Our target is a helix-hairpin-helix DNA-binding motif class 1 domain-containing protein from an unclassified Nitrospirota bacterium, possibly just one domain of it.

Here is the target sequence: MSLTPAGCSWLMPWPARYLAQATGSATQEQVAQQLEPPQIERSLDDGETVWEYRYTGVSSPMLLPITEVWCVEYRLVFDQQTVLRHWLRKDCSQLLDINSASADDLKTLPGIRVADVNRIIAGRPYSSKDELVQREIVPQAIWDEIKEKIIAKPNR

And here is our starting design, a 77-residue minibinder: MAKTLKEITIPVEDYGEVDVFFKLPDGKTISARFEVDEDLPNGVSLLSVRVSDDDDDDDYEIQASLDDDLRLHIKVV

Co-folded model of the target and the binder:
Amino acid sequence: MSLTPAGCSWLMPWPARYLAQATGSATQEQVAQQLEPPQIERSLDDGETVWEYRYTGVSSPMLLPITEVWCVEYRLVFDQQTVLRHWLRKDCSQLLDINSASADDLKTLPGIRVADVNRIIAGRPYSSKDELVQREIVPQAIWDEIKEKIIAKPNR
Amino acid sequence: MAKTLKEITIPVEDYGEVDVFFKLPDGKTISARFEVDEDLPNGVSLLSVRVSDDDDDDDYEIQASLDDDLRLHIKVV
Repeated sequence: MSLTPAGCSWLMPWPARYLAQATGSATQEQVAQQLEPPQIERSLDDGETVWEYRYTGVSSPMLLPITEVWCVEYRLVFDQQTVLRHWLRKDCSQLLDINSASADDLKTLPGIRVADVNRIIAGRPYSSKDELVQREIVPQAIWDEIKEKIIAKPNR
Repeated sequence: MAKTLKEITIPVEDYGEVDVFFKLPDGKTISARFEVDEDLPNGVSLLSVRVSDDDDDDDYEIQASLDDDLRLHIKVV
């Protein structure tokens, strides 16, 4: 059962439909009632709060023997009065999470060597993927090849 | 006179396509799709814009840039 507001019992609106209605009016409490508590909550320096939701799943298009893995992220920004002010949505279906990916999955990155994989795993957790180059976990040349294929999800 | 209708800053934290949603002061909702890529001028390119209920009332200009902390700065004129 996914997010479904009406009709078939398992059909729910994507969070985007709710969030479009909620922008400018819904509080953190109201959003949590609709979307459940966020997976990640962060405070920004200006007193705003960021909530992150990541939805993943597996789908098999009807009539096709193909299984597709999907991933979508929502990032919500609440003001100091806990009101939702703006949000974004991003497709994460093709990005490899450097905080949780297996060594075998990391080895699929272009140009990556076993030594790089070992350093990536040993250096976990990462707050952002830029840490790989900032902390010299991987050389610049490797970074240039992989930066658009990876993501660093926050740890719990 | 000030021409700026709205300014927002939102952390995108990753390159790629992103959809950003916010409201203008008159209550209209903007849905803007960007390509975020360090190789682009200003780190970002506007791909499309949708305004709720009406796409012809006013010409909105959307200016966007990506800062070094991967935050997207959006200004509606």

Every structure and outcome you'll see came from computer prediction, and none was confirmed by experiment.

The binder began with its second strand alongside a target strand, pairing the backbones of its Phe21 and Asp19 with the target's Trp87 and Arg89. On its first strand, Ile10 nestled against the target's Val77, His86, Trp87 and Leu88. In the connecting loop, Glu13 formed salt bridges with the target's Arg42 and Arg75.

Each round mutated the best binder so far, which I'll call the parent sequence.

## Round 1: positions 19 and 21

We began with Asp19 to Glu and Phe21 to Asn, and predicted binding improved. Both positions kept their backbone pairing. The longer Glu19 preserved the salt bridge to the target's Arg89 and also lay against that side chain, while Asn21 still touched the target's Trp87 but no longer Arg89. The binder's Arg33 also lost a like-charge encounter with Arg89. This round couldn't divide the credit, and both mutations entered the parent sequence.

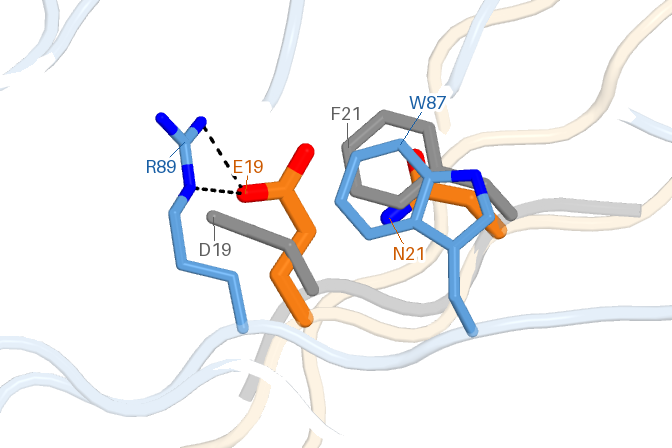
Asp19 to Glu and Phe21 to Asn, with old side chains in gray, new ones in orange, and the target's Trp87 and Arg89 in blue. Here and below, any dashes link polar atoms that lie close in one sampled model; a bond that most other predictions lack is treated as absent in the text.

## Round 2: position 19

The Glu19 to Trp variant was built from that parent sequence and was predicted to be the weaker binder. Tryptophan kept the backbone pairing and side-chain contact with the target's Arg89, but the salt bridge vanished and the pose shifted. The missing charge was a plausible cause, and Glu19 stayed.

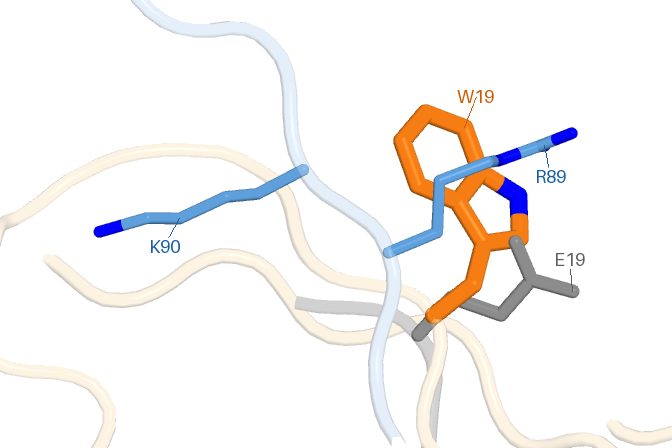
Glu19 to Trp, near the target's Arg89 and Lys90.

## Round 3: positions 8 and 22

Here's what Ile8 to Lys and Phe22 to Leu did: they sharply lowered predicted affinity. Ile8 had rested against the target's His86, and Phe22 had only grazed its Thr23, Arg85 and His86. The variant couldn't be placed reliably, leaving no new contacts to read. Changing these hydrophobic residues may have disturbed the binder's own fold, and we kept neither mutation.

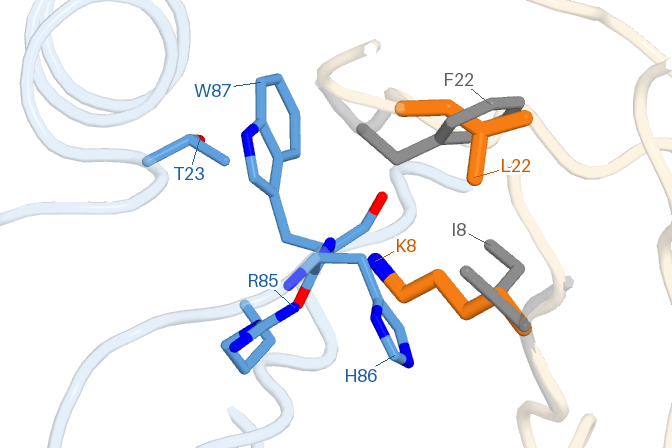
Ile8 to Lys and Phe22 to Leu, overlaid on the earlier pose beside the target's Thr23, Arg85, His86 and Trp87.

## Round 4: positions 11 and 13

For Pro11 to Glu with Glu13 to Asp, the computed effect on binding was strongly unfavorable. Pro11's backbone had hydrogen-bonded to the target's Arg75, and Glu13 had bridged Arg42 and Arg75. Again no trustworthy pose emerged. Perhaps the shorter aspartate fell short, or the loop missed proline's rigidity. Both were discarded.

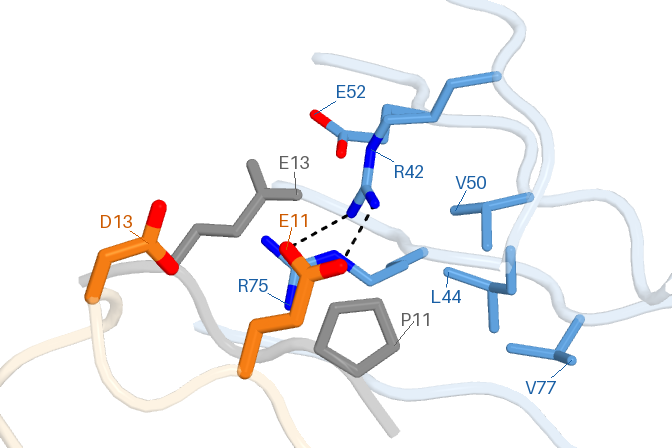
Pro11 to Glu and Glu13 to Asp, with the target's Arg42, Glu52, Arg75 and Val77.

## Round 5: positions 11 and 37

Against the parent sequence, Pro11 to Phe with Asp37 to Lys likely lost on binding, and by a wide margin. Phe11 kept the backbone bond to the target's Arg75, while Lys37 found no stable partner where Asp37 had sat near the target's Glu148. The binder's Thr9 lost its bond to the target's His86, and Ile10 left Val77 and Trp87. The first strand seemed to have loosened, and we dropped the pair.

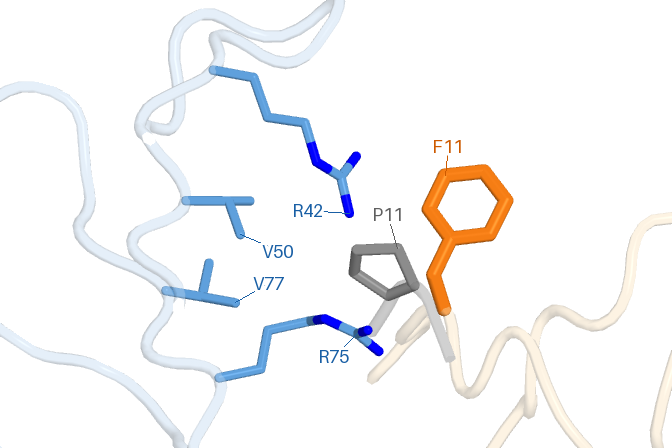
Pro11 to Phe, among the target's Arg42, Val50, Arg75 and Val77.

## Round 6: position 19

Binding-wise, the Glu19 to Tyr variant was predicted to be severely impaired. Like tryptophan, tyrosine retained the backbone pairing and leaned against the target's Arg89 without a salt bridge. The contacts didn't explain why it fared so much worse. The parent sequence stood.

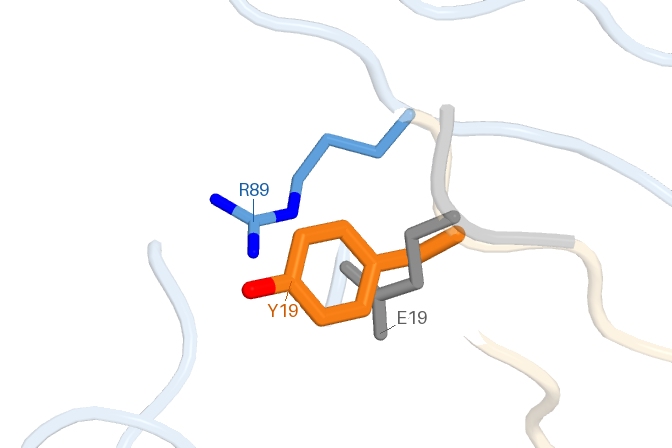
Glu19 to Tyr, beside the target's Arg89.

## Round 7: positions 14 and 38

The next variant carried Asp14 to Val and Glu38 to Asp, and it was modelled as the weaker binder. Asp14 had touched the target's Ile151, close to the like-charged Glu73, whereas Val14 rested against Lys90. Shortening residue 38 removed a salt bridge to the target's Lys147, and the binder's Glu13 stopped lying against Arg75. Those losses may have outweighed any relief from repulsion, and neither mutation stayed.

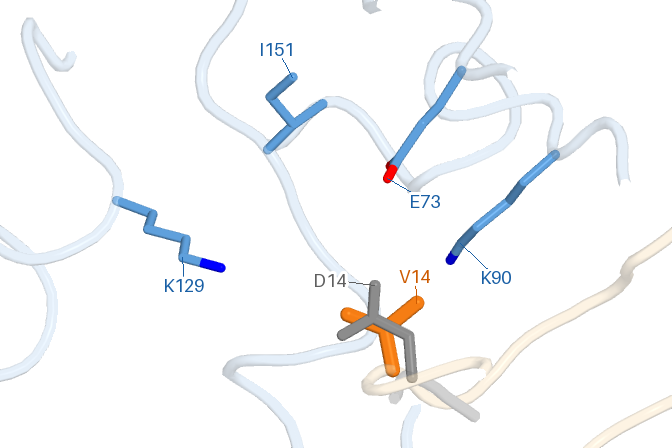
Asp14 to Val, with the target's Glu73, Lys90, Lys129 and Ile151.

## Round 8: positions 10 and 14

Then came Ile10 to Val and Asp14 to Glu, which raised predicted affinity. Valine held on to the target's His86 and Leu88 but gave up Val77 and Trp87. Glu14 traded the contacts with the target's Glu73 and Ile151 for salt bridges to Arg75, Lys90 and Lys129, plus a backbone bond to Lys90. The binder's Asn21 gained a hydrogen bond to Trp87's backbone, while Thr9 lost its bond to His86.

Glutamate's extra reach was a tempting explanation, but neither mutation was tested alone. Both joined the parent sequence.

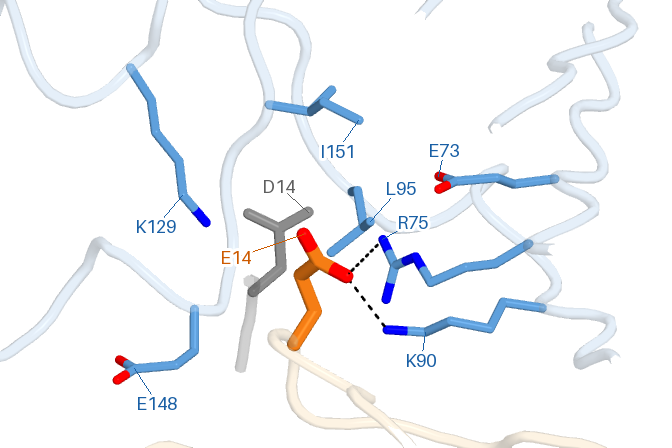
Asp14 to Glu, surrounded by the target's Glu73, Arg75, Lys90, Lys129 and Ile151.

## Round 9: position 19

Glu19 to His had a strongly unfavorable effect on computed binding. Histidine replaced the salt bridge to the target's Arg89 with a hydrogen bond, apparently a poor substitute. The binder's Glu14 gained packing against the target's Lys90 and Ile151, but its backbone bond to Lys90 disappeared, as did Asn21's newly gained bond. We kept Glu19.

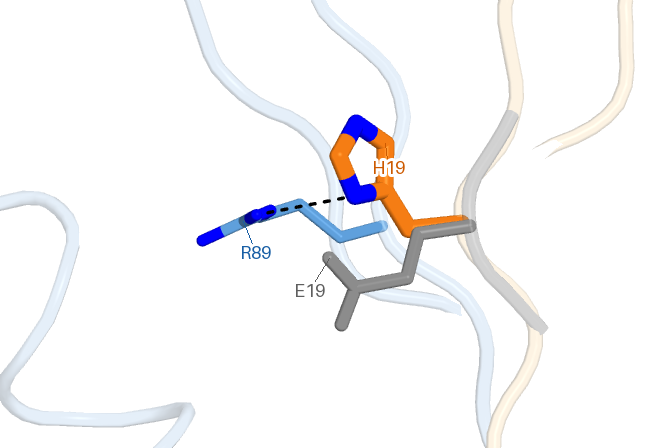
Glu19 to His at the target's Arg89, with the old binder overlaid on the new pose.

## Round 10: positions 11 and 19

Against the parent sequence, Pro11 to Met with Glu19 to Met likely lost heavily on binding. Pro11 had by now been touching the target's Val77 as well as bonding to Arg75, and Glu19 had been paired with Arg89. Flexible, neutral methionine offered neither a rigid ring nor a charge. With no dependable pose, we couldn't say which mattered, and the pair was set aside.

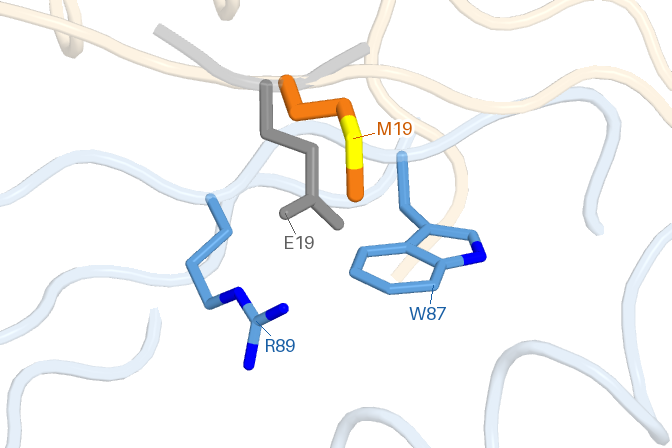
Glu19 to Met, overlaid on the earlier pose near the target's Trp87 and Arg89.

## Round 11: positions 11 and 70

With Pro11 to Trp and Leu70 to His, predicted binding was badly impaired. Trp11 kept the backbone bond to the target's Arg75 but touched Leu44 instead of Val77, and His70 lost leucine's contact with the target's Glu148. The binder's Val12, Glu13 and Glu14 each lost an interaction with Arg75, suggesting a displaced loop. Neither mutation was retained.

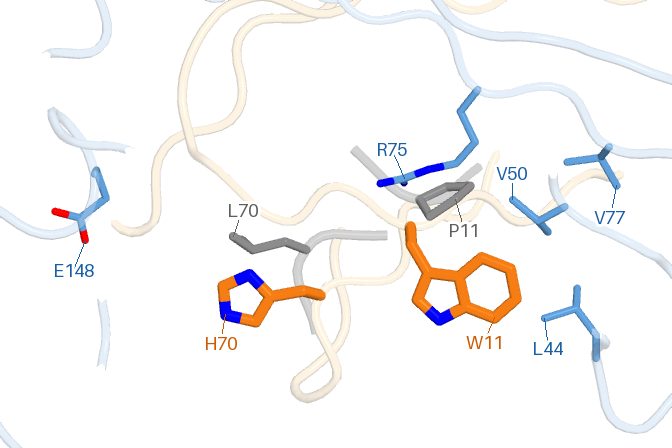
Pro11 to Trp and Leu70 to His, with the target's Leu44, Arg75, Val77 and Glu148.

## Round 12: position 29

The Thr29 to Leu variant was predicted to bind more strongly than the parent sequence. Threonine, on the binder's third strand, had just brushed Ala20 in a target helix. The longer, nonpolar leucine settled against it, plausibly adding hydrophobic contact at the interface's edge. The binder's Glu14 also gained packing against the target's Lys90. We carried Leu29 forward.

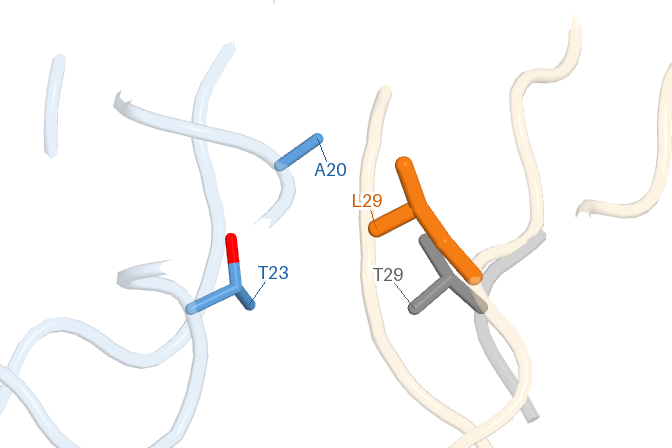
Thr29 to Leu, next to the target's Ala20 and Thr23.

## Round 13: positions 13 and 15

Here's what Glu13 to His and Tyr15 to Phe did: predicted affinity fell steeply. His13 still touched the target's Arg75 but had no salt bridge to it or to Arg42. Phe15 kept the backbone bond to the target's Lys90 and added packing and backbone bonding with Glu148. Meanwhile, the binder's Pro11 left the target's Val77, and Glu14 lost its bridge to Lys90. The lost charge pairs probably outweighed the gains, and we dropped both mutations.

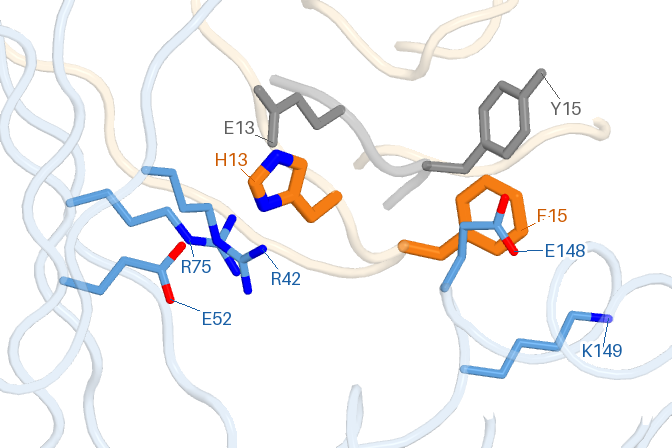
Glu13 to His and Tyr15 to Phe, with the target's Arg42, Glu52, Arg75 and Glu148.

## Round 14: position 19

For Glu19 to Arg, the modelled effect on binding was highly unfavorable. The variant had no reliable placement, but repulsion was a natural inference, since a positive charge replaced the acid that had paired with the target's Arg89. Glu19 remained.

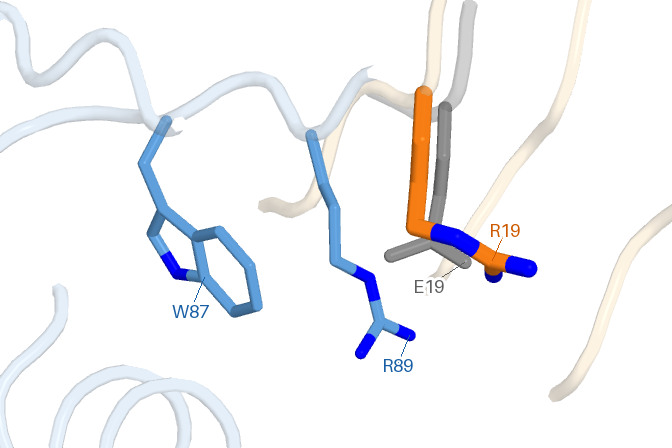
Glu19 to Arg, overlaid on the earlier pose beside the target's Trp87 and Arg89.

## Round 15: position 17

Against the parent sequence, Glu17 to Asp likely tied on binding. Both acids only skimmed the target's Lys90, so shortening the side chain seemingly had little to disrupt. We stayed with Glu17.

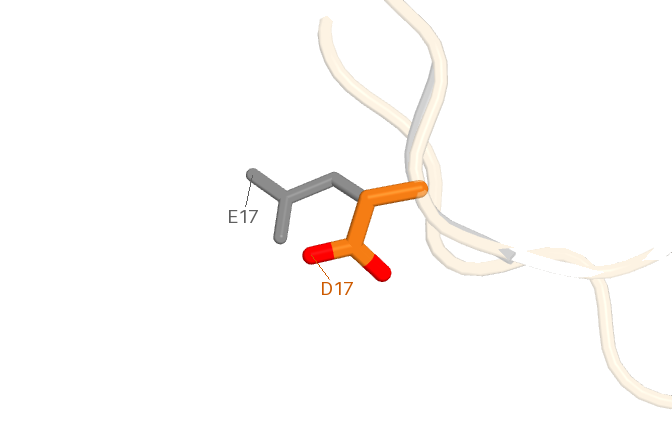
Glu17 to Asp, with no target residue near enough to be drawn.

## Round 16: positions 19 and 23

Binding-wise, Glu19 to Tyr with Lys23 to Gln was predicted to be greatly impaired. Tyrosine again gave up the salt bridge to the target's Arg89. The binder's Lys23 had lain against the target's Thr23 and hydrogen-bonded to its backbone, whereas glutamine made only glancing contact there. Tyrosine alone had been costly earlier, so glutamine's share was unclear. Neither was kept.

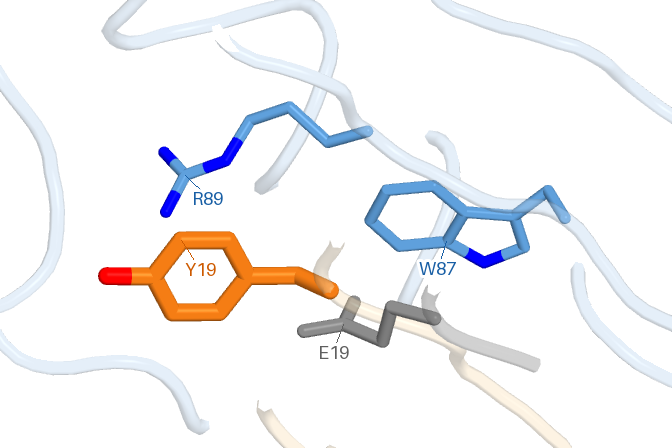
Glu19 to Tyr, with the target's Trp87 and Arg89.

## Round 17: position 21

The Asn21 to Phe variant restored the starting residue, and its predicted binding was about the same. Phenylalanine kept the backbone pairing and swapped asparagine's extra hydrogen bond for broader packing against the target's Trp10, Trp87 and Arg89. The binder's Ile8 also regained contact with the target's His86. The tie hinted that the first round's gain owed more to Glu19, although the background had since changed. Asn21 stayed.

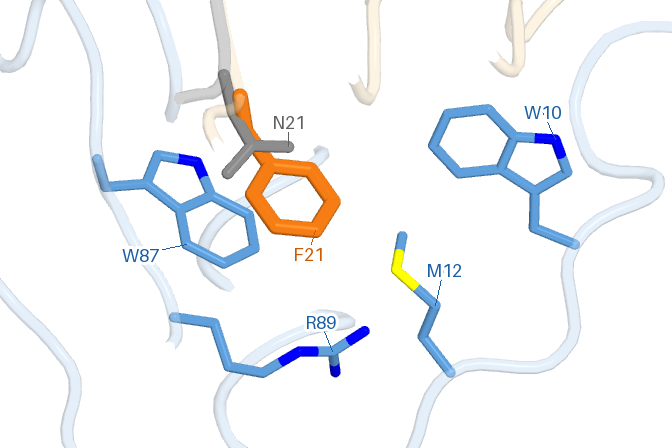
Asn21 to Phe, near the target's Trp10, Met12, Trp87 and Arg89.

## Round 18: positions 13 and 19

Glu13 to Met with Glu19 to Val lowered predicted affinity. Met13 still touched the target's Arg75 and Val19 its Arg89, but their salt bridges were gone, and the binder's Arg33 again sat near the like-charged Arg89. The contacts didn't explain why losing both acids cost less than some substitutions of Glu19 alone. We kept the parent sequence.

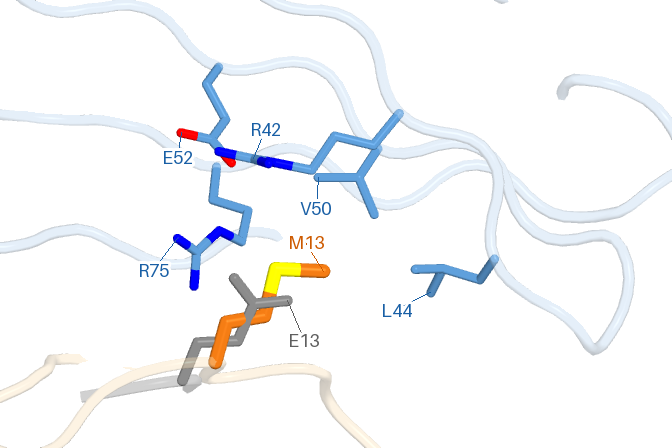
Glu13 to Met, among the target's Arg42, Leu44, Val50, Glu52 and Arg75.

## What this target wants

The best design came from round 12, combining Ile10 to Val, Asp14 to Glu, Asp19 to Glu, Phe21 to Asn and Thr29 to Leu. Its interface was modelled confidently, and its predicted binding was far stronger than the starting design's.

Here is its sequence: MAKTLKEITVPVEEYGEVEVNFKLPDGKLISARFEVDEDLPNGVSLLSVRVSDDDDDDDYEIQASLDDDLRLHIKVV

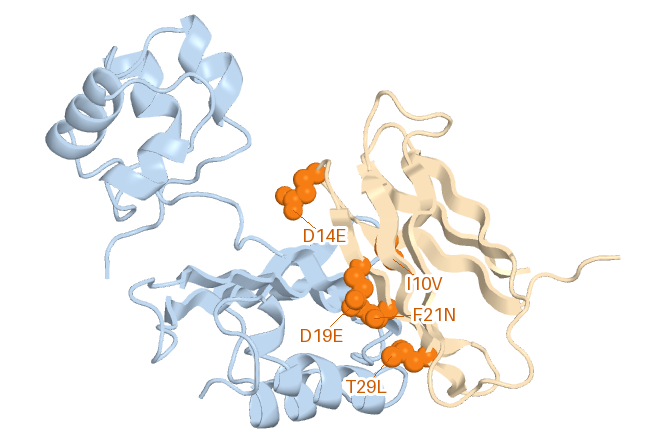
The final complex, with the target in pale blue, the binder in pale orange, and side chains that differ from the start as orange spheres.

The predictions favored a binder that paired its backbone with the target's Trp87 and Arg89 and met the nearby positive charges with glutamates. The clearest case was binder position 19, facing Arg89, where every replacement for glutamate tested alone lost ground. The best design also used Glu13 against the target's Arg42 and Arg75, and Glu14 against Lys90, though those positions were only varied alongside others.

Nonpolar contacts completed the interface, with the binder's Val10, Val12, Val18 and Val20 gathered around the target's Leu88, and Pro11 against its Val77. At binder position 29, leucine was favored over threonine for reaching the target's Ala20. Position 21 accepted asparagine or phenylalanine, and position 17 accepted either acid.

Above all, the predictions argued against an aromatic or positive side chain at binder position 19. They also counselled caution about replacing Pro11 or Glu13, or changing Ile8 and Phe22 together, since every such variant fared worse, though always with more than one mutation in play.